The starting design is a 63-residue minibinder that lays a strand and a helix against the acyl-CoA thioester hydrolase YbgC from Oceanospirillales.

Starting design: MKVEHELNDDGKITVIIFVDGKEYRFELTEEEFQDFQHYLNEALKDWVKGRKFRFKLPFRFLR

Target: MADRVFNWPVRVYYEDTDAGGIVYYVNYLKFMERARTEYLRSLGFDQQALMHDGILFVVRNTAIEYLKPARLDDALDVTVSLSRRGRAGFDMVQSIWRDGEELCKSRVSIACVSANSLKPVGLPVNIRQAMLLSSQDAPSDA

Co-folded model of the target and the binder:
């Protein structure tokens, strides 16, 4: 079944672009990272609290397809959806849209690691459960 | 244009770029990756302008 898609709005500012008004390559990655962070926050998990609990998420792999450029003053929608839920990580699919036009799309693989040792650890049960619940449409009996 | 990044176990970053039927592969330190992003940005600008892809790298990346 289709996972719920999380959206995060981004406005392109001067600082995001080169002299010609085209978004720097690295800033697409930053926009996507912000959206992932806000996705987790929407589930009740913030990065500082996770680190305090000894948990970090690290990106192991990213695949990005660039279709069309983002430009100064664009209003973008950055999407996040889960594509794989594992015991020690998860995969996400992300896209950046401008007025219904897809500008780029990506897949990212994220590992859950101990903040102390940086070795793989299990994804906490409450996070796994929250991600499962977020993949549903509105609860039918809630 | 497709770009893949993978964090290797040794801390280096593998970058693979697919464009115009060609594959470009690099293994970069973290320091090299920061410099590399500049050159990738310039190539993306050419690609979005409809120009032929030209990945103009300093010789230090051409191993």
């Amino acid at each position: 079944m289709a996972d719920r898609v999380f959206n995060w709005p981004v406005r392109v500012y001067y600082e995001d672009t080169d002299a010609g008004g085209i978004v720097y390559y690295v800033n697409y990655l930053k926009f996507m990272e912000r959206a992932r962070t806000e996705y987790l926050r929407s589930l009740g998990f913030d990065q500082q609290a996770l680190m305090h609990d000894g948990i970090l998420f690290v990106v192991r792999n990213t695949a990005i397809e660039y279709l069309k450029p983002a430009r100064l003053d664009d209003a973008l929608d950055v999407t996040v959806s889960l594509s794989r839920r594992g015991r020690a990580g998860f995969d996400m699919v992300q896209s950046i849209w401008r007025d219904g036009e897809e500008l780029c799309k990506s897949r990212v693989s994220i590992a859950c690691v101990s903040a102390n040792s940086l070795k793989p650890v299990g994804l906490p049960v409450n996070i796994r459960q929250a991600m499962l619940l977020s993949s549903q449409d509105a609860p039918s009996d809630a | 244009m497709k770009v893949e990044h993978e964090l290797n176990d040794d801390g280096k970053i593998t970058v693979i770029i697919f464009v115009d039927g060609k594959e470009y592969r690099f293994e970069l330190t973290e320091e090299e990756f920061q410099d590399f992003q500049h050159y990738l940005n310039e190539a993306l600008k050419d690609w979005v302008k409809g120009r032929k892809f030209r990945f103009k790298l300093p010789f230090r990346f051409l191993r």

Every structure and binding outcome here is computed, and none is measured in an experiment.

The binder's first strand pairs with a target strand, with backbone hydrogen bonds running from binder M1, V3, H5 and L7 to target Y66, I64, T62 and R60, respectively. The binder's helix gathers L40, N41 and L44 around target Y25. Salt bridges join binder D9 to target R60 and binder K45 to target D18. Each round starts from the best design so far, and only improvements carry forward.

Problem: True or false: with E4Q, the binder is predicted to bind less well than the starting design?

Solution: False; it is predicted to bind about as well. Glutamate and glutamine both rest against target A63, which suggests that this strand contact needs no negative charge.

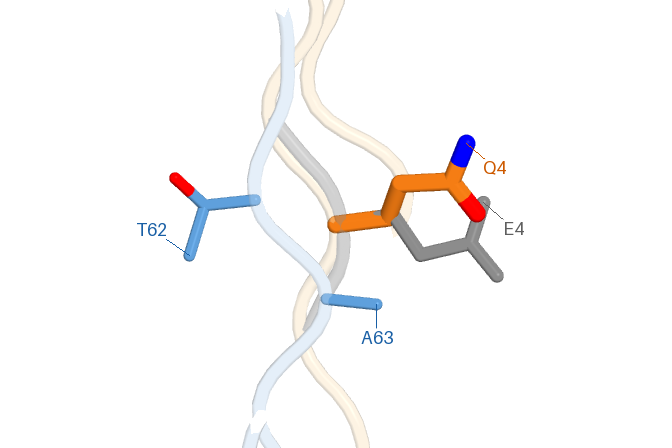
E4Q beside target T62 and A63, with the old side chain gray, the new one orange and target residues blue. Here and below, any dashes link polar atoms that lie close in one sampled model; only those that persist from model to model count as bonds in the text.

Problem: Does H5L+N41L bring a gain in affinity?

Solution: No, predicted affinity falls. Binder H5, on the strand, hydrogen-bonds to target Y25, while N41, on the helix, bonds to that tyrosine's backbone. Leucine side chains can do neither, and the variant cannot be placed reliably. Lost hydrogen bonding may be responsible, but this round cannot separate the replacements.

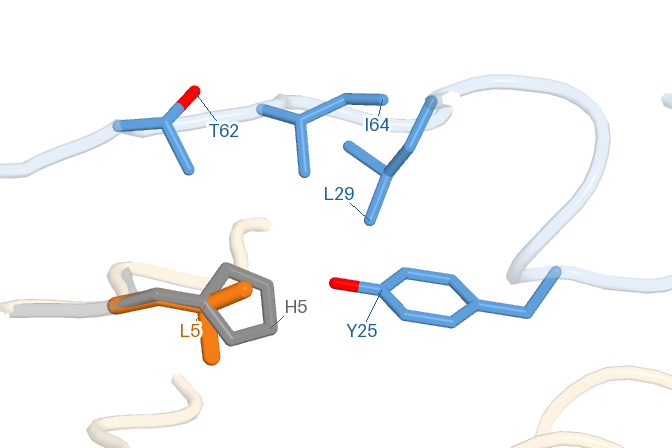
H5L with target Y25, L29, T62 and I64.

Problem: Which better describes the W47D variant: a stronger binder than the starting design, or a weaker one?

Solution: Neither; its modelled binding is equivalent. The helix tryptophan only grazes target Y66, and aspartate finds no lasting partner, so there seems little to lose here in this design. Binder N41 and L44 also ease away from target Y25 without evident cost.

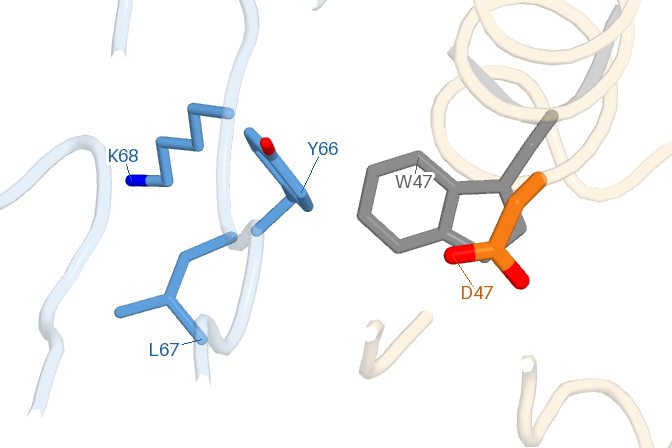
W47D near target Y66, L67 and K68.

Problem: Were the binder to carry L7Y+L40M, how would it fare against the target?

Solution: Better, by prediction, and both replacements carry forward. Binder L7 offers only a backbone bond to target R60; tyrosine keeps it and adds side-chain contact with target V59. On the helix, methionine leans on target Y25 as leucine does. Binder H5 now reaches target L29 and gains a hydrogen bond to T62, while binder K45 loses some contact with target D18. Covering more nonpolar surface plausibly helps, though neither replacement is tested alone.

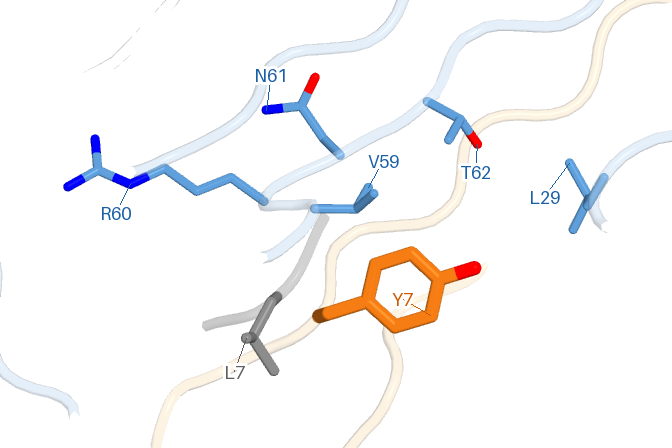
L7Y among target L29, V59, R60, N61 and T62.

Problem: If you tried K2Y+H5Y+E6Q along the binder's strand, what would you anticipate?

Solution: Essentially no change in predicted binding. Position 2 moves from skimming target I64 and E65 to resting on A63. At position 5, tyrosine keeps the backbone pairing but trades histidine's side-chain contacts with target L29 and T62 for packing and hydrogen bonding with Y25. Position 6 stays at the fringe of target R60 and N61. Gains and losses may simply balance.

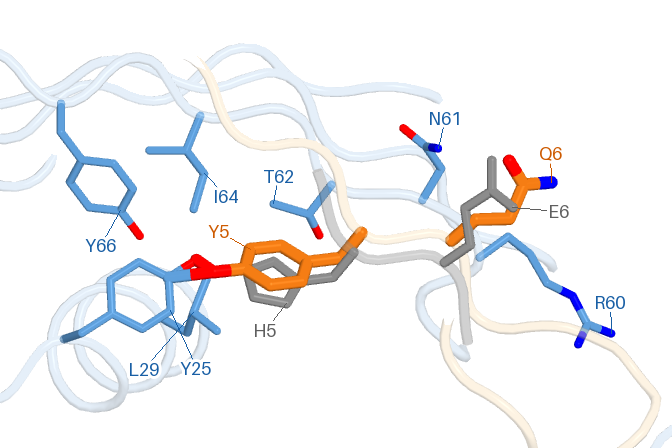
H5Y+E6Q with target Y25, L29, R60, N61 and T62.

Problem: Is it true that H5V+M40W would leave binding unaffected?

Solution: No, computed binding drops. Valine keeps the strand paired with target T62 and touches it, but gives up histidine's extra hydrogen bond and its reach to target L29. Tryptophan meets target Y25, as methionine does. Its bulk may fit less comfortably, but either replacement could be responsible.

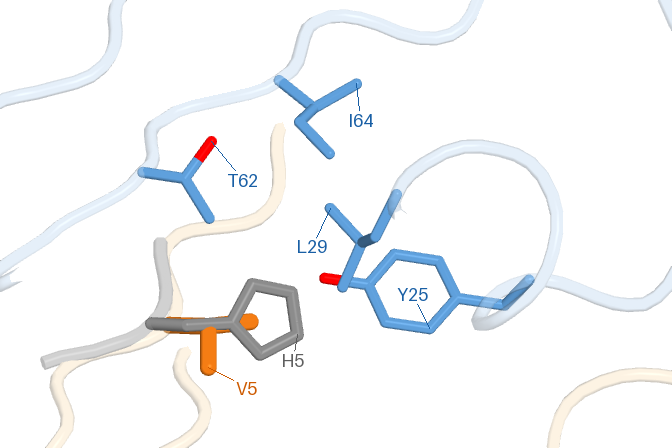
H5V beside target Y25, L29, T62 and I64.

Problem: True or false: with Q37N, the binder no longer binds as well as the best design so far?

Solution: False; predicted binding holds level. The amide side chain on the helix becomes one carbon shorter yet still reaches target V26, so the extra length appears dispensable.

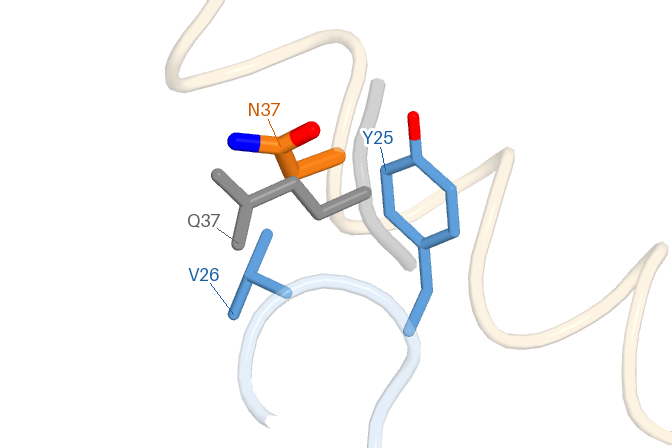
Q37N next to target Y25 and V26.

Problem: Is L44F a gain-of-affinity replacement?

Solution: Yes, predicted affinity improves, and F44 joins the best design so far. From the helix, leucine contacts target Y25 and Y66. Phenylalanine keeps both and extends to target Y28. Its broad, nonpolar ring probably fills this cluster of tyrosines more completely, and because it is the only change, it earns the credit.

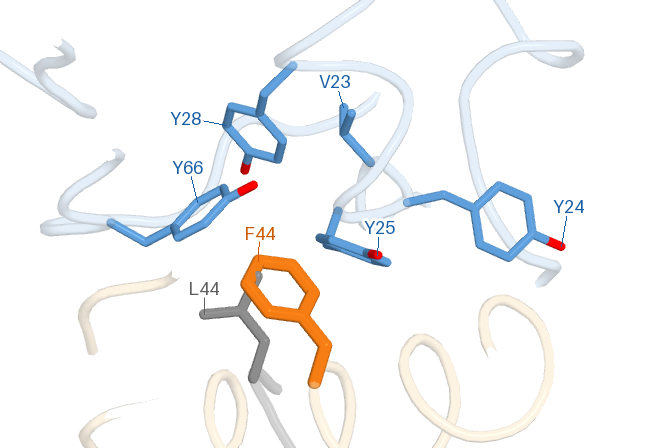
L44F among target V23, Y24, Y25, Y28 and Y66.

Problem: Is the H5I variant a stronger binder than the best design so far, or a weaker one?

Solution: Neither; it is modelled to bind equivalently. Isoleucine preserves the backbone pairing with target T62 and exchanges histidine's side-chain hydrogen bond for close packing there. Elsewhere, binder Q37 picks up a hydrogen bond to target Y25. A branched, nonpolar residue, generally at home in strands, seems a fair trade.

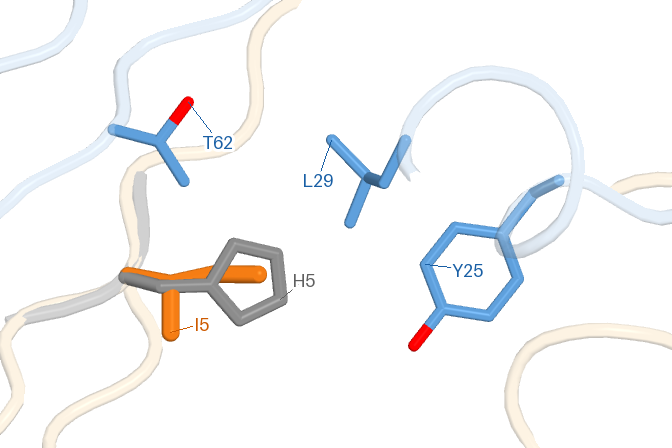
H5I with target Y25, L29 and T62.

Problem: How would a binder carrying M1E+H5F+F44L fare relative to the best design so far?

Solution: Far worse, by prediction. No dependable binding arrangement emerges. Returning to leucine undoes the phenylalanine that reaches target Y28, which probably explains part of the fall. Binder positions 1 and 5, previously paired with target Y66 and T62, may contribute too.

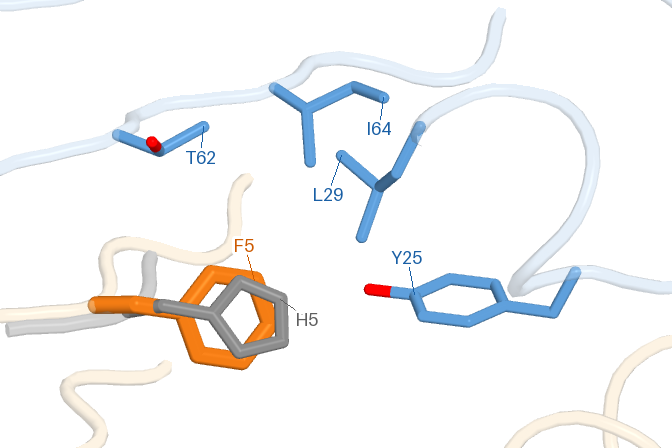
H5F near target Y25, L29, T62 and I64.

Problem: What outcome would you anticipate from N41E+K45R on the binder's helix?

Solution: Essentially unchanged binding is predicted. Glutamate retains asparagine's contact with target Y24 and its bond to the backbone of Y25, and adds a bond to the backbone of V26. Arginine takes over lysine's salt bridge to target D18. The main interactions survive, which fits the even result.

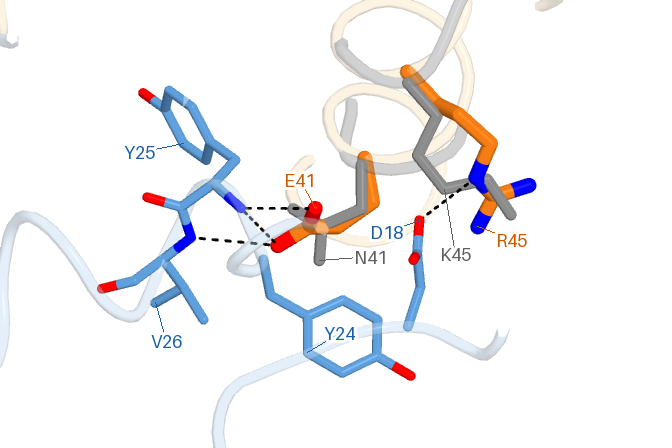
N41E+K45R beside target D18, Y24, Y25 and V26.

Problem: Would M40I+F44Y+K45R leave binding to the target unaffected?

Solution: No, predicted binding drops steeply. These helix positions ordinarily engage target Y25, Y28, Y66 and D18, but the variant's placement is too uncertain to read contacts from. Since R45 is tolerated in the previous round, one suspect is the hydroxyl of binder Y44, which would be costly to bury without a partner. That remains an inference.

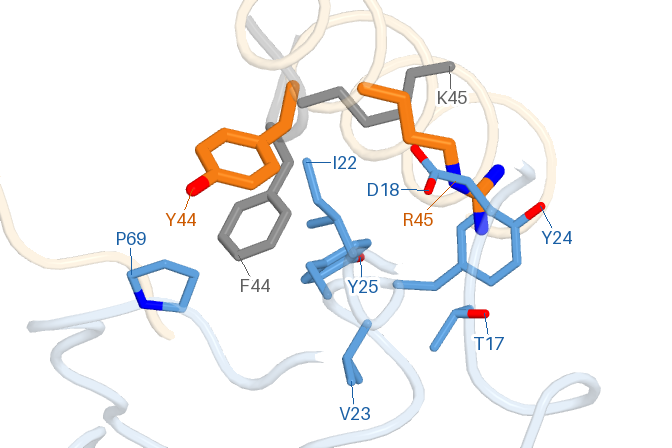
F44Y+K45R, laid onto the earlier design's pose, with target D18, I22, Y24, Y25 and P69.

Problem: True or false: with N41Y+W47F, the binder falls behind the best design so far?

Solution: True; it is computed to bind far less well. Tyrosine at 41 still touches target Y24 but hydrogen-bonds to target D18 instead of the Y25 backbone, and binder K45 loses its salt bridge to D18. Phenylalanine at 47 keeps tryptophan's contact with target Y66 and adds L67. The rearranged polar bonds are a plausible cause, although neither replacement is isolated.

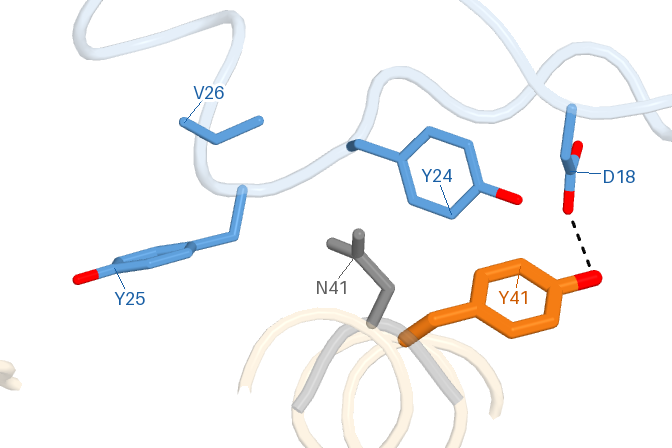
N41Y with target D18, Y24, Y25 and V26.

Problem: Does M1S+N41D+V48M yield a gain in affinity?

Solution: No, it greatly reduces predicted affinity. Serine still pairs with the backbone of target Y66, aspartate still meets target Y24 and the Y25 backbone, and methionine follows valine onto target P69. The contacts do not explain this loss.

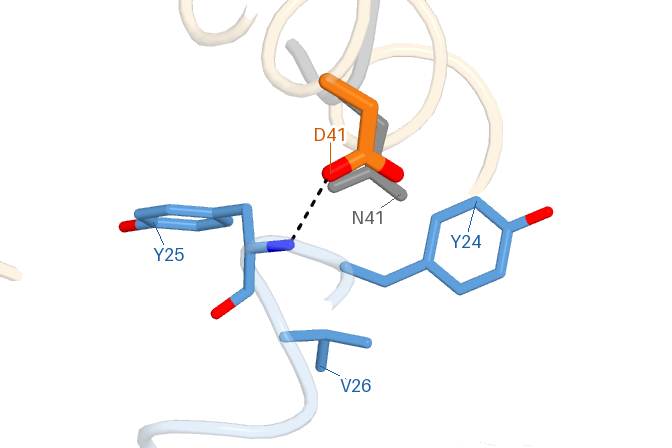
N41D near target Y24, Y25 and V26.

Problem: Which describes the V48A variant better, stronger binding or weaker?

Solution: Neither; predicted binding is about equal. Though smaller, alanine stays against target P69 and also meets I22, while binder W47 gains contact with target L67 and K68. This part of the helix may settle enough to make up for the lost bulk.

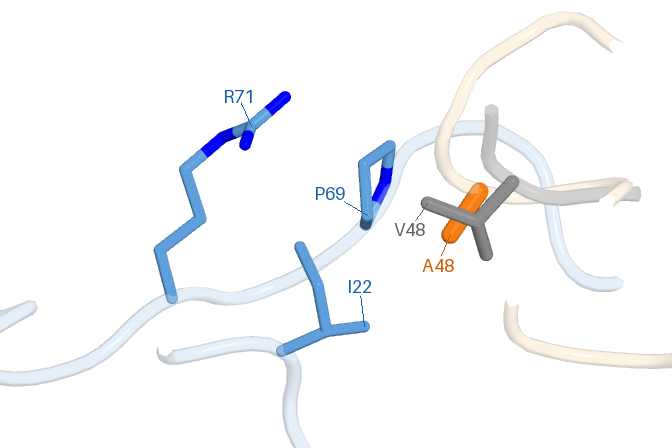
V48A beside target I22, P69 and R71.

Problem: Were the binder to carry H5S+W47I, how would it compare with the best design so far?

Solution: It is expected to fare far worse. Serine keeps only the backbone bond to target T62, and isoleucine loses tryptophan's hold on target Y66 without finding another. Shrinking both side chains may thin the interface too much. The tolerance of W47D in the starting design cautions against blaming position 47 alone.

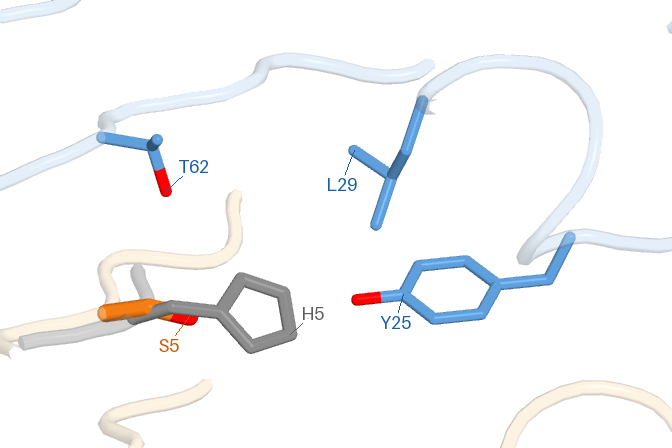
H5S with target Y25, L29 and T62.

Problem: If you tried K2H+E4Q+Q37H, what would you expect for binding?

Solution: A large predicted decline. The original residues lie against target E65, A63 and V26, respectively, while the variant finds no trustworthy position. E4Q alone is harmless in the starting design, so suspicion falls on the histidines or the combination, with no contacts to show why.

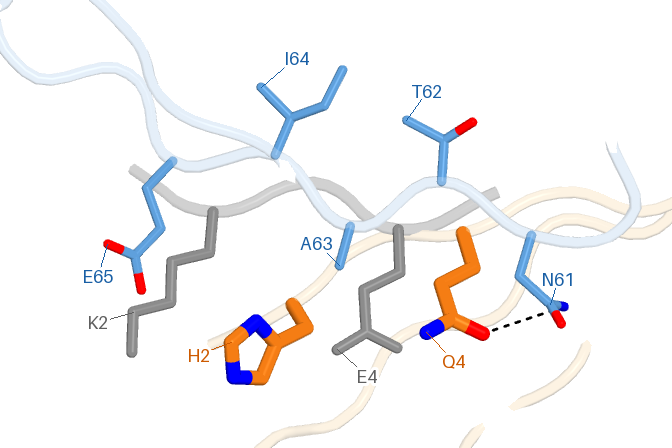
K2H+E4Q along target N61, T62, A63, I64 and E65.

Problem: Is it true that H5I+M40I+N41E would make no difference to binding?

Solution: No, predicted binding rises, and all three replacements carry forward. Binder I5 swaps a side-chain hydrogen bond for packing against target T62, and I40 succeeds methionine against target Y25. Binder E41 keeps the contact with target Y24 and the bond to the Y25 backbone, despite lying near the like-charged target D18. New hydrogen bonds link binder E4 to target N61 and binder Q37 to target Y25. Since H5I alone and N41E with K45R are neutral, the gain may come from I40 or from strand and helix settling together.

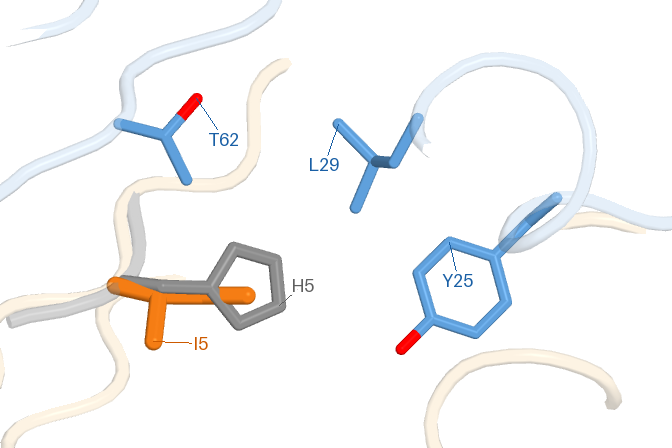
H5I beside target Y25, L29 and T62.

Problem: True or false: with I40E, the binder no longer matches the best design so far?

Solution: True; modelled binding is far weaker. Glutamate still lies against target Y25 and even hydrogen-bonds to it, but binder V3 loses target Y66 and binder E4 loses target N61. Stripping water from a charged group at this otherwise nonpolar position probably costs more than the new bond repays.

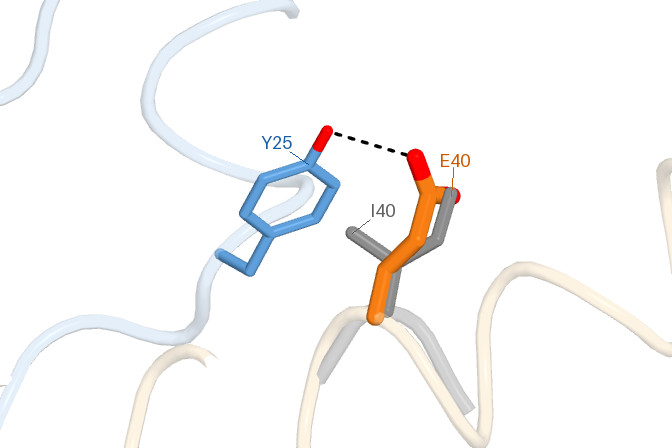
I40E next to target Y25.

The best design overall carries H5I+L7Y+L40I+N41E+L44F. It is predicted to bind far better than the starting design, and its interface is modelled with confidence.

Final design: MKVEIEYNDDGKITVIIFVDGKEYRFELTEEEFQDFQHYIEEAFKDWVKGRKFRFKLPFRFLR

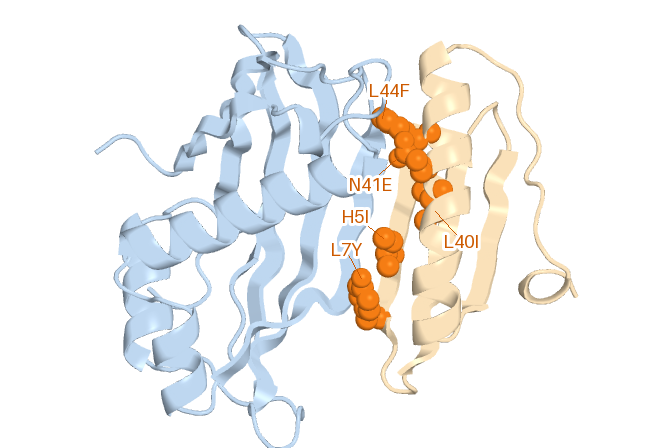
The final complex, with the target pale blue, the binder pale orange and side chains that differ from the start as orange spheres.

Against this target, the predictions favor a strand whose positions 1, 3, 5 and 7 pair with the target backbone from Y66 to R60. Isoleucine or histidine suits binder position 5, beside target T62, and tyrosine at 7 adds contact with target V59. Just beyond, binder D9 keeps its salt bridge to target R60.

On the helix, they favor a medium-sized nonpolar side chain at 40, against target Y25, and asparagine or glutamate at 41, bonding to that residue's backbone. The clearest single preference is phenylalanine at 44, among target Y25, Y28 and Y66. Binder positions 4, 37, 45 and 48 each tolerate a conservative replacement.

The firmest thing to avoid is a negative charge at binder position 40. Tryptophan at 40, tyrosine at 44, and leucine, tyrosine or aspartate at 41 also deserve caution, although their predicted losses all come in company with other replacements.